# Changing a nanobody that binds an esterase surface

The target is an esterase, an enzyme that hydrolyses ester bonds, from Lactobacillales; the sequence shown may be only one of its domains. The site poses a mixed chemical problem. One helix presents a tyrosine, a proline and a leucine beside several charged residues, and a strand with arginine, histidine and tyrosine lies next to it. A binder must cover the greasy and aromatic parts while finding partners for the charged and polar groups around them. The binder here is a nanobody, a single antibody domain that makes contact through three loops (CDR1, CDR2 and CDR3) and some of its framework. All structures and all gains, losses and ties described below were calculated, not measured in a laboratory.

Target sequence: MHFESRSHYSSNLGGEMEFNVYGHGGKIFLVFPSSGGSPNEYADFGMVSACQTFIDQGLVTFYTPNSFDNESWLAKDKSPHEMAAAHDAYDRYIVEELVPLIKYERNYYGALGVTGCSMGGLSCR

Starting binder sequence: QVQLQESGGGLVQPGGSLRLSCAASGDISSLLLMGWYRQSPGKQRELVATINNEGDTDHVYSVKGRFTISRENAKNAWYLQMNSLKPEDTGVYYCHAMDEKYRFSWGQGTQVTVSS

A model of the two together, with the target as the first chain:
Amino acid sequence: MHFESRSHYSSNLGGEMEFNVYGHGGKIFLVFPSSGGSPNEYADFGMVSACQTFIDQGLVTFYTPNSFDNESWLAKDKSPHEMAAAHDAYDRYIVEELVPLIKYERNYYGALGVTGCSMGGLSCR
Amino acid sequence: QVQLQESGGGLVQPGGSLRLSCAASGDISSLLLMGWYRQSPGKQRELVATINNEGDTDHVYSVKGRFTISRENAKNAWYLQMNSLKPEDTGVYYCHAMDEKYRFSWGQGTQVTVSS
């Protein structure tokens, strides 16, 4: 199974963002972690293994970014405005940096599959 | 990181044309991806068009056949030719680029208003 642990600097977040890649072709899914989750979370809950046949056949690829919320919005001393700004910055990172990166490196012009923090939200169908 | 500046925005009537330019502070031949986003009032910023370091272009469905991205390495610039403009094309247009380290740079935006 193809696997990469990646990182790049994000100007929207002001720091290095980590993400994992599982696969080498097919439908591209962007899998968001739960609050405080790592790029490994989807695999740690067995979801990558459950899809391994599809991944190995080049039918699906997962991009699993890190959360950014452990340091930004869970901090006790942040105001509601600072927490809202952190959420907005994460959304901008996804839309403006990670999605274009995925489309570039996969030469992928189809719709990306997207799932939230739920372990059962992504279908391997 | 490269610094980017948009120009060419303005007010135009429906059916009109505009050409946006993105000027880069340095050599663009090493950039992996160059492109344009737009943000309409009350909406999220959305991708419009991209051109990669191989010259391959991509345009979102809503602008295909009307907008054309191009680049000119000798001038360290890329362009968005916008034809057959519609009121729904109104927004702030931002250029962006990804370098060889996968870092993104953005311009400050140029206003495009399509109204009679």
């Amino acid at each position: 199974m193809h696997f990469e642990s990646r990182s790049h600097y994000s100007s929207n977040l002001g720091g290095e963002m980590e993400f994992n890649v599982y696969g080498h072709g097919g439908k591209i899914f962007l899998v968001f972690p739960s609050s405080g989750g790592s790029p490994n979370e989807y695999a740690d809950f067995g979801m990558v293994s459950a899809c391994q046949t599809f991944i190995d056949q080049g039918l699906v690829t997962f991009y699993t970014p890190n959360s950014f919320d452990n340091e930004s919005w869970l901090a006790k001393d942040k105001s509601p405005h600072e927490m809202a700004a952190a959420h907005d910055a994460y959304d901008r990172y996804i839309v403006e940096e990670l999605v274009p990166l995925i489309k570039y490196e996969r030469n992928y012009y189809g719709a990306l599959g997207v799932t939230g923090c739920s372990m059962g939200g992504l279908s391997c169908r | 990181q490269v610094q980017l500046q948009e120009s060419g925005g303005g007010l135009v009537q429906p059916g009109g044309s505009l050409r946006l330019s993105c000027a880069a502070s340095g050599d663009i031949s090493s950039l992996l991806l160059m492109g344009w986003y737009r943000q309409s009032p009350g909406k999220q910023r959305e991708l419009v068009a991209t051109i990669n370091n191989e010259g391959d272009t991509d345009h979102v469905y809503s602008v295909k056949g009307r907008f054309t991205i191009s680049r000119e390495n000798a001038k360290n610039a890329w362009y968005l030719q916008m034809n057959s403009l519609k009121p729904e094309d109104t927004g702030v247009y931002y250029c962006h680029a990804m370098d060889e380290k996968y870092r993104f740079s953005w311009g400050q935006g140029t206003q495009v208003t399509v109204s009679s």

Residues in both chains are counted sequentially from the first one shown, not by an antibody numbering scheme. Each design below was made from the parent sequence, meaning the best design up to that point.

1. The first mutation was F104L, in CDR3. Phe104 of the binder lay against the target's Glu97 and Pro100, on the helix. F104L was predicted to make binding much weaker, and the parent sequence was kept. The variant could not be placed on the target with any certainty, so its contacts are unknown. A likely reason is that leucine lacks the broad, flat ring that phenylalanine offers to a proline.

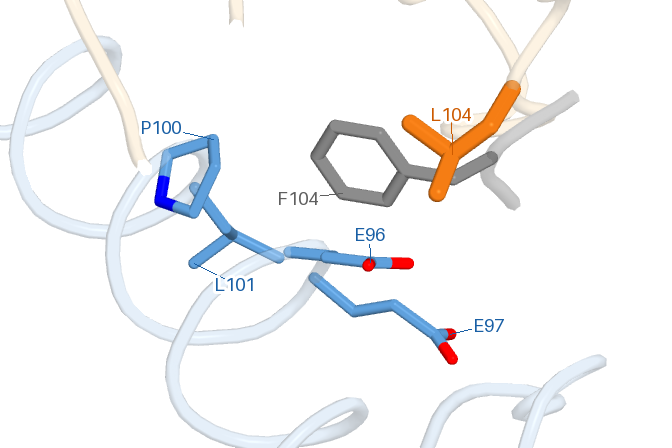
Close-up of F104L, with the old side chain in gray, the new one in orange and the target's Glu96, Glu97, Pro100 and Leu101 in blue. In every panel, a dashed line is a polar contact in that particular model; the text goes by what most predictions agree on, which may be fewer bonds.

2. A change was made to the neighbouring part of CDR3: Y102F. The binder's Tyr102 packed against the target's Leu101, and its backbone formed a hydrogen bond with the target's His8. The predicted outcome for binding was an improvement, and Y102F was carried forward. Phe102 kept both contacts and also packed against His8. Elsewhere, the binder's Asn53 gained a hydrogen bond to the target's Tyr104, while Leu33 lost its contact with Pro100 and Tyr37 its hydrogen bond to the backbone of Val95. Losing the polar hydroxyl probably suited a side chain resting on leucine.

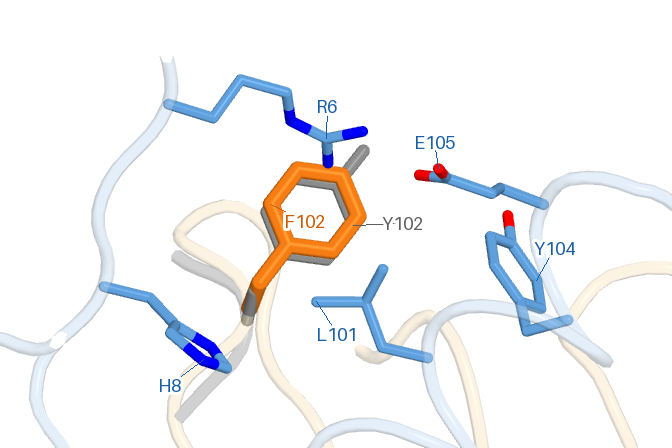
Close-up of Y102F with the target's Arg6, His8, Leu101, Tyr104 and Glu105.

3. The next mutation, N52M, was in CDR2, where the binder's Asn52 packed against the target's Tyr104. By prediction, it severely compromised affinity for the target, and the parent sequence stayed as it was. No reliable placement of the variant emerged. Methionine can also pack against an aromatic ring, so the contacts do not explain so large a loss.

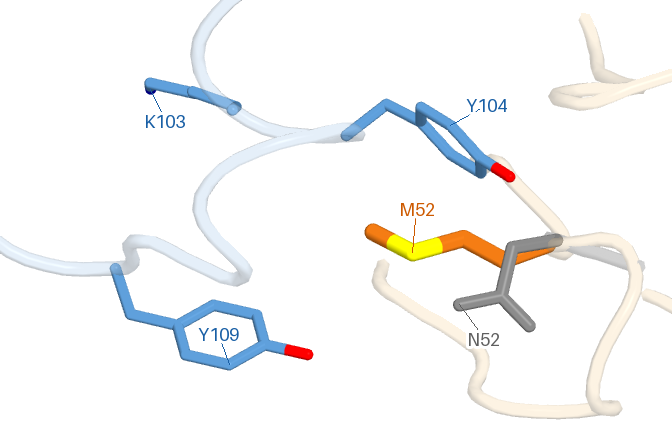
Close-up of N52M, laid onto the earlier design's pose, with the target's Lys103, Tyr104 and Tyr109.

4. Two CDR3 mutations were then combined, F102L/F104L. In the parent sequence, Phe102 packed against the target's His8 and Leu101 and made its backbone hydrogen bond to His8, while Phe104 covered Glu97 and Pro100. Introduced into the binder, the pair gave an affinity that was predicted to be greatly reduced, and neither mutation was kept. The model again settled on no dependable arrangement. F104L had already been costly by itself, so the share due to F102L cannot be separated.

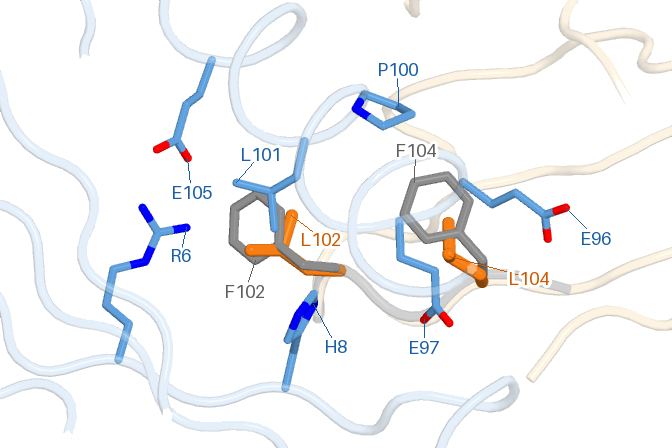
Close-up of F102L/F104L, laid onto the earlier design's pose, with the target's Arg6, His8, Glu96, Glu97, Pro100, Leu101 and Glu105.

5. In CDR1, the mutation L33M replaced a leucine that packed against the target's Tyr104. The L33M variant was predicted to be a far weaker binder than the parent sequence, which was retained. Its position on the target could not be modelled with confidence. Both side chains are hydrophobic, so the difference may lie in shape, methionine being longer and unbranched.

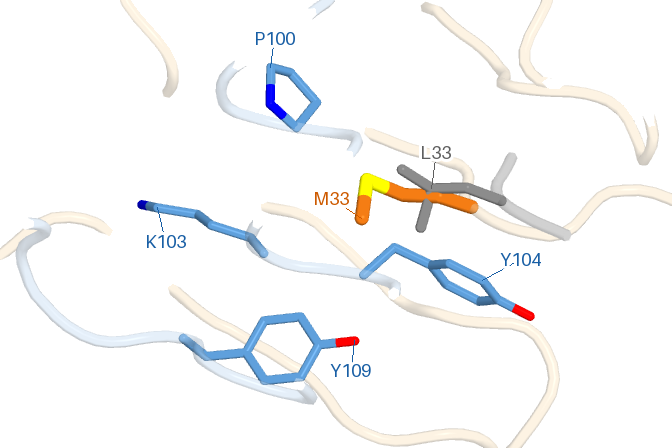
Close-up of L33M with the target's Pro100, Lys103, Tyr104 and Tyr109.

6. The mutation D58G was made at the far end of CDR2, where the binder's Asp58 packed against the target's Tyr109, a loop residue. D58G was predicted to make binding much weaker, and it was not carried forward. The variant's placement was too uncertain to list contacts. Glycine has no side chain to lay against the tyrosine, which probably contributed.

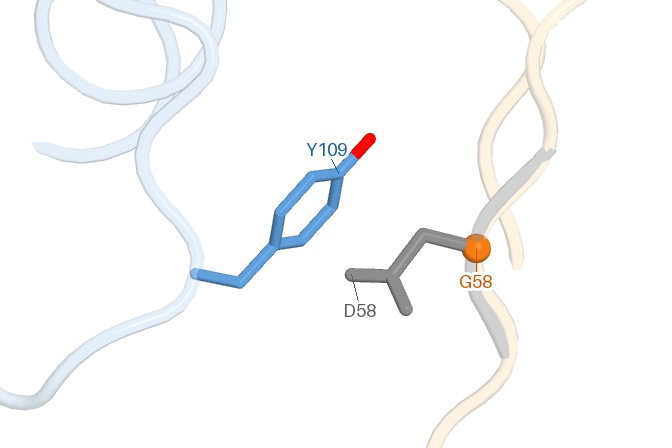
Close-up of D58G, laid onto the earlier design's pose, with the target's Tyr109.

7. A change was made to the middle of CDR2: E54R. The binder's Glu54 had no steady contact with the target. The predicted outcome for binding was an improvement, and E54R joined Y102F in the parent sequence. The side chain of Arg54 formed a hydrogen bond to the backbone of the target's Tyr104 and packed against that residue. Nearby, the binder's Asn53 began to pack against Tyr104, and Asn52 gained a hydrogen bond to Tyr109. The longer, positively charged side chain probably gave an idle position a partner.

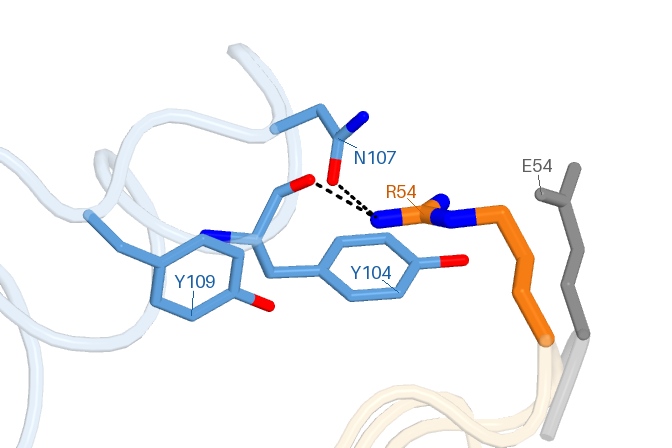
Close-up of E54R with the target's Tyr104, Asn107 and Tyr109.

8. The mutation L32V returned to CDR1, where the binder's Leu32 packed against the target's Tyr104. It was predicted to compromise affinity for the target badly, and the parent sequence was unchanged. The computed complex was not dependable enough to read. Valine is hydrophobic too but shorter, so it may have covered less of the tyrosine.

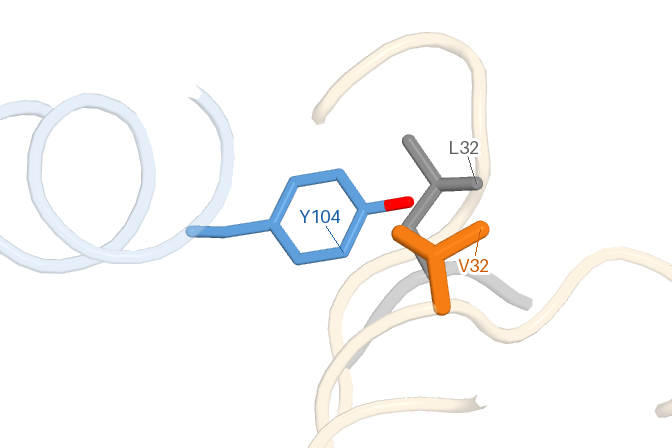
Close-up of L32V with the target's Tyr104.

9. The mutation N53L changed a CDR2 residue that both hydrogen-bonded to and packed against the target's Tyr104. Introduced into the binder, it gave an affinity that was predicted to be greatly reduced, and it was dropped. The binder shifted on the target. Leu53 only grazed Tyr104, Asn52 lost its hydrogen bond to Tyr109, and Arg54 lost both of its contacts with Tyr104. Leucine's side chain cannot form hydrogen bonds, which probably began the loss.

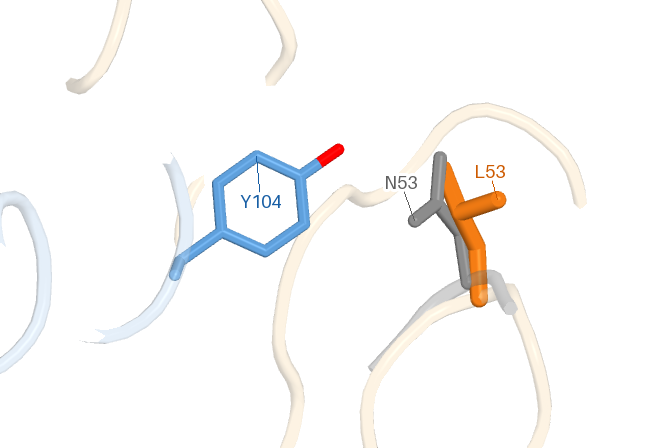
Close-up of N53L with the target's Tyr104.

10. The same mutation was next paired with its neighbour, as N52M/N53L. In the parent sequence, Asn52 packed against the target's Tyr104 and hydrogen-bonded to Tyr109, while Asn53 made its two contacts with Tyr104. The N52M/N53L variant was predicted to be a weaker binder than the parent sequence, which was retained. Met52 still packed against Tyr104 but had no hydrogen bond to Tyr109, and Leu53 made only a marginal contact. Replacing two polar side chains with hydrophobic ones probably cost the hydrogen bonds, though the pair does not show how the loss divides.

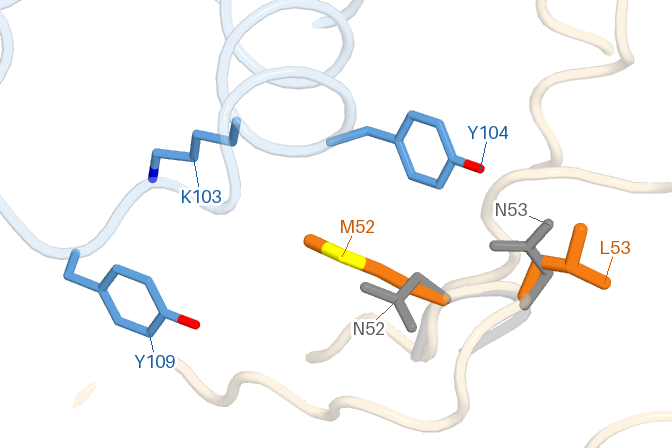
Close-up of N52M/N53L with the target's Lys103, Tyr104 and Tyr109.

11. The mutations L32K/R54E were made together. The binder's Leu32 packed against the target's Tyr104, and Arg54 packed against the same residue and hydrogen-bonded to its backbone. The pair was predicted to make binding much weaker, and neither mutation was kept. Lys32 still packed against Tyr104, but Glu54 had no steady contact, and Asn53 lost both its hydrogen bond and its packing there. R54E alone would simply have restored the previous parent sequence, so the size of the fall suggests that a charged residue at position 32 also did harm.

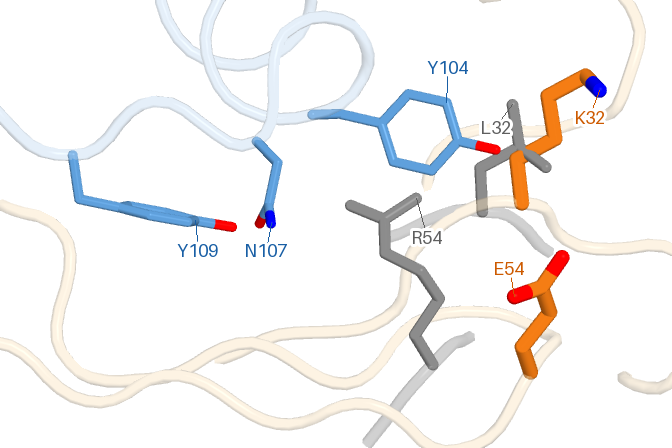
Close-up of L32K/R54E with the target's Tyr104, Asn107 and Tyr109.

12. A change was made to CDR3: R103M. The binder's Arg103 packed against the target's Tyr9, on the strand. The predicted outcome for binding was essentially no change, and the parent sequence kept its arginine. Met103 packed against Tyr9 as well. The contact probably depends on the length of the side chain more than on its charge.

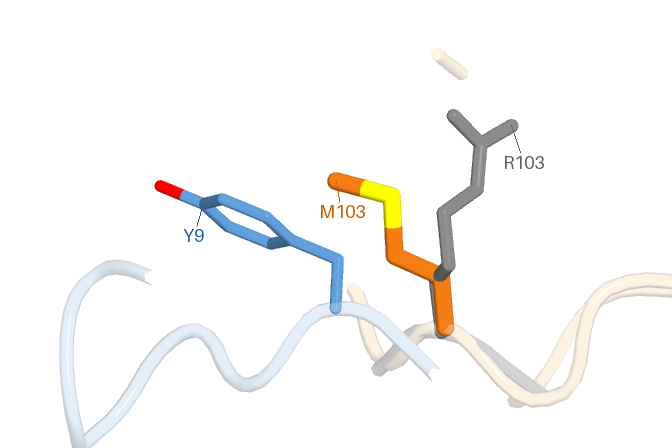
Close-up of R103M with the target's Tyr9.

13. The mutations L32V/N53Y altered two binder residues that met the target's Tyr104: Leu32 by packing, Asn53 by packing and a hydrogen bond. Together they were predicted to compromise affinity severely, and the parent sequence stood. The model could not fix the variant's position. L32V had been just as damaging alone, so this design says little about tyrosine at position 53.

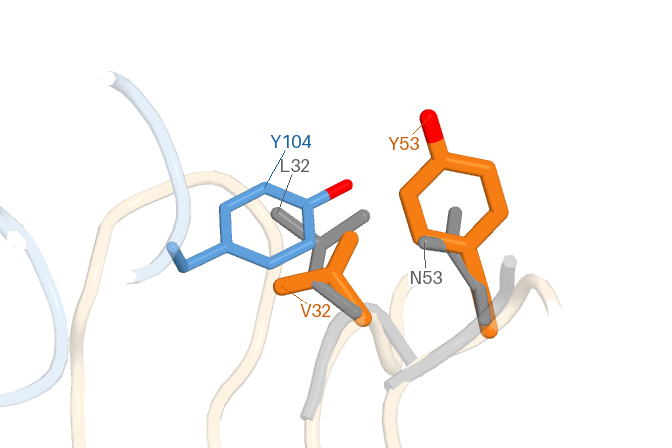
Close-up of L32V/N53Y, laid onto the earlier design's pose, with the target's Tyr104.

14. Two arginines were added to CDR2 by N52R/D56R. The binder's Asn52 packed against the target's Tyr104 and hydrogen-bonded to Tyr109, while Asp56 lightly brushed Asn107 and Tyr109. Introduced into the binder, the pair gave an affinity that was predicted to be far lower, and it was not carried forward. The binder shifted. Arg52 packed against Tyr104 and hydrogen-bonded to its backbone, and Arg56 had only a slight contact with Asn107. The binder's Leu33, Arg45 and Leu47 gained packing on Tyr104, Val95 and Tyr109, but Tyr37 lost Glu96 and Asn53 lost both contacts with Tyr104. Crowding more bulk and positive charge around Arg54 may have forced the shift.

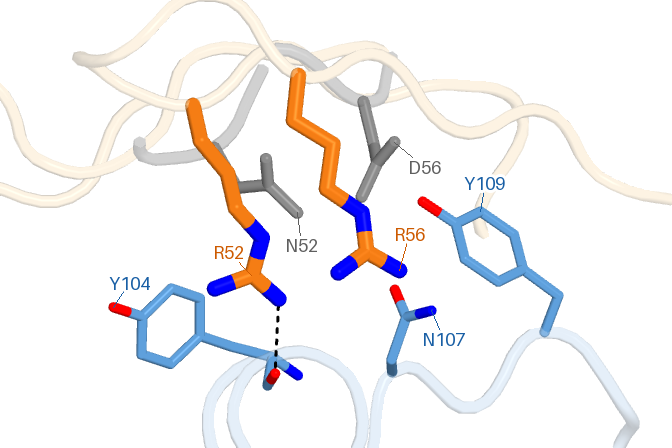
Close-up of N52R/D56R with the target's Tyr104, Asn107 and Tyr109.

15. F104L was tested again, now in a parent sequence carrying Y102F and E54R. Phe104 still packed against the target's Glu97 and Pro100. The F104L variant was predicted to be a much weaker binder than the parent sequence, which was kept. This time the contacts could be read: Leu104 packed against Glu96 and Glu97 but no longer against Pro100. The smaller, non-aromatic side chain probably covered the proline poorly.

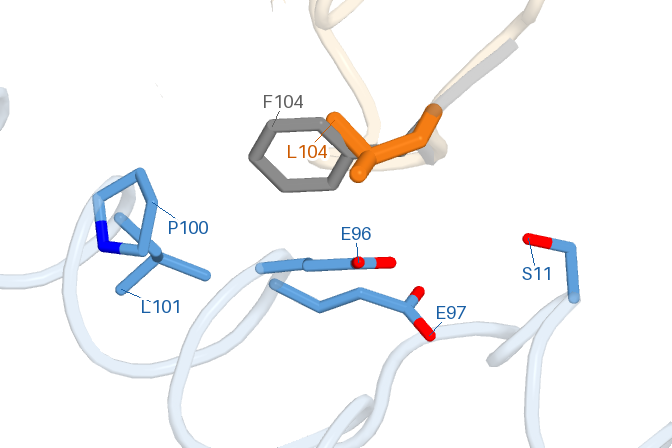
Close-up of F104L with the target's Ser11, Glu96, Glu97, Pro100 and Leu101.

16. The mutations H96N/K101N changed two CDR3 residues with little role at the interface. The binder's His96 had no steady contact, and Lys101 just reached the target's His8. The pair was predicted to make binding stronger, and both mutations were carried forward. Asn96 touched Glu96 lightly, and Asn101 kept its slight contact with His8. Leu33 regained its packing on Pro100, while Asn52 lost its hydrogen bond to Tyr109. These small changes do not clearly explain the gain, and the two mutations were not tested separately.

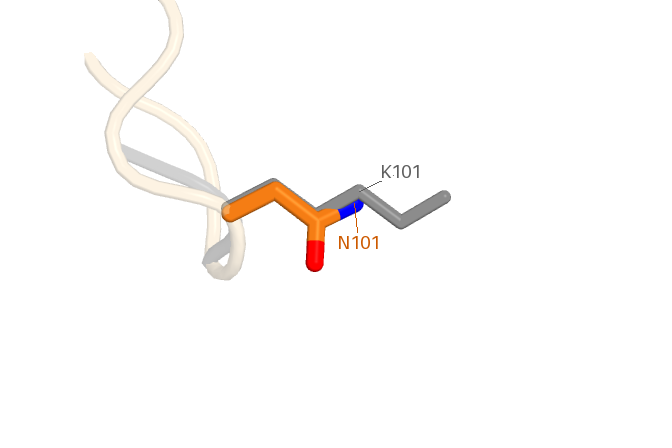
Close-up of K101N, with no target residue close enough to be drawn.

17. A change was made to two loops at once: D56T/F104N. The binder's Asp56 made slight contact with the target's Asn107 and Tyr109, and Phe104 packed against Glu97 and Pro100. The predicted outcome for binding was a steep decline, and the parent sequence was kept. No trustworthy placement was obtained. Asparagine is small and polar, a probable handicap beside proline, but the part played by D56T is unknown.

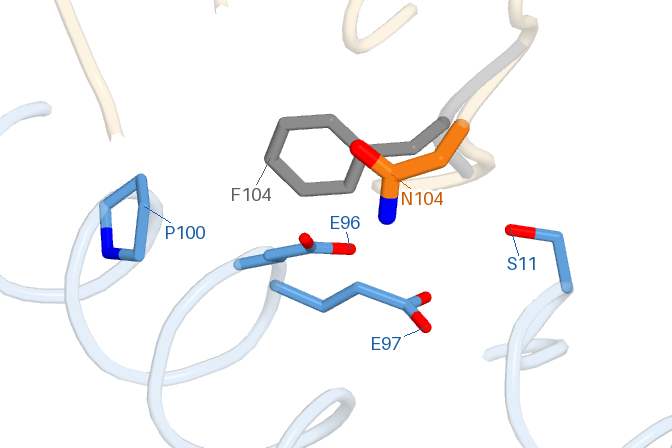
Close-up of F104N, laid onto the earlier design's pose, with the target's Ser11, Glu96, Glu97 and Pro100.

The best design was therefore the one carrying Y102F, E54R, H96N and K101N. It was predicted to bind far better than the starting binder, and its modelled interface was a confident one.

Final binder sequence: QVQLQESGGGLVQPGGSLRLSCAASGDISSLLLMGWYRQSPGKQRELVATINNRGDTDHVYSVKGRFTISRENAKNAWYLQMNSLKPEDTGVYYCNAMDENFRFSWGQGTQVTVSS

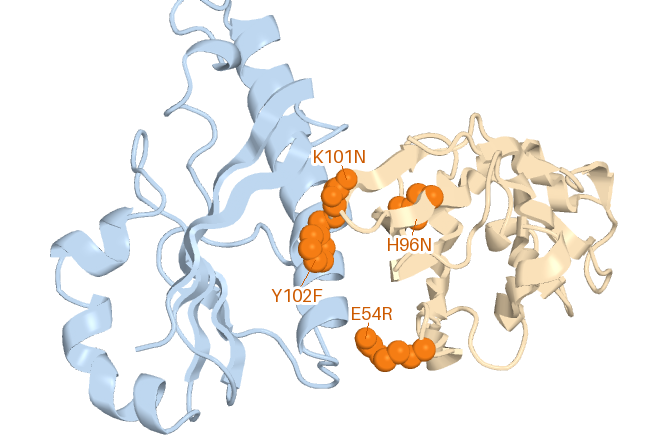
The whole final complex, with the target in pale blue, the binder in pale orange and the side chains that differ from the start as orange spheres.

What the predictions favor is a binder built around the target's Tyr104. Positions 32 and 33 of the binder should stay leucine: valine at 32 and methionine at 33 were each predicted to be very costly, and lysine at 32 did poorly in company with R54E. Position 53 favors asparagine, which can both pack and hydrogen-bond; leucine there was unfavorable. Asparagine also looks best at 52, although arginine was tried there only alongside D56R. Arginine suits position 54, where it reaches the backbone of Tyr104.

In CDR3, position 104 calls for a large aromatic side chain against Pro100 and Glu97. Leucine failed there in two different parent sequences, and asparagine fared no better in a double mutant. Phenylalanine is favored at 102, beside Leu101 and His8. Position 103 needs length more than charge, since arginine and methionine were predicted to be equivalent against Tyr9. Asp58 is worth keeping near Tyr109, as glycine was costly. Asparagines at 96 and 101 are favored only as a pair.

In the final model, the framework also contributes: the binder's Arg45 forms a salt bridge with the target's Glu96, Gln44 pairs with Arg92, and Trp106 packs against Glu96. None of these three was varied, so their importance remains an inference. The main things to avoid are trimming the hydrophobic side chains that face Tyr104 and Pro100, replacing the asparagine at 53 with a greasy residue, and adding arginines at 52 and 56 together.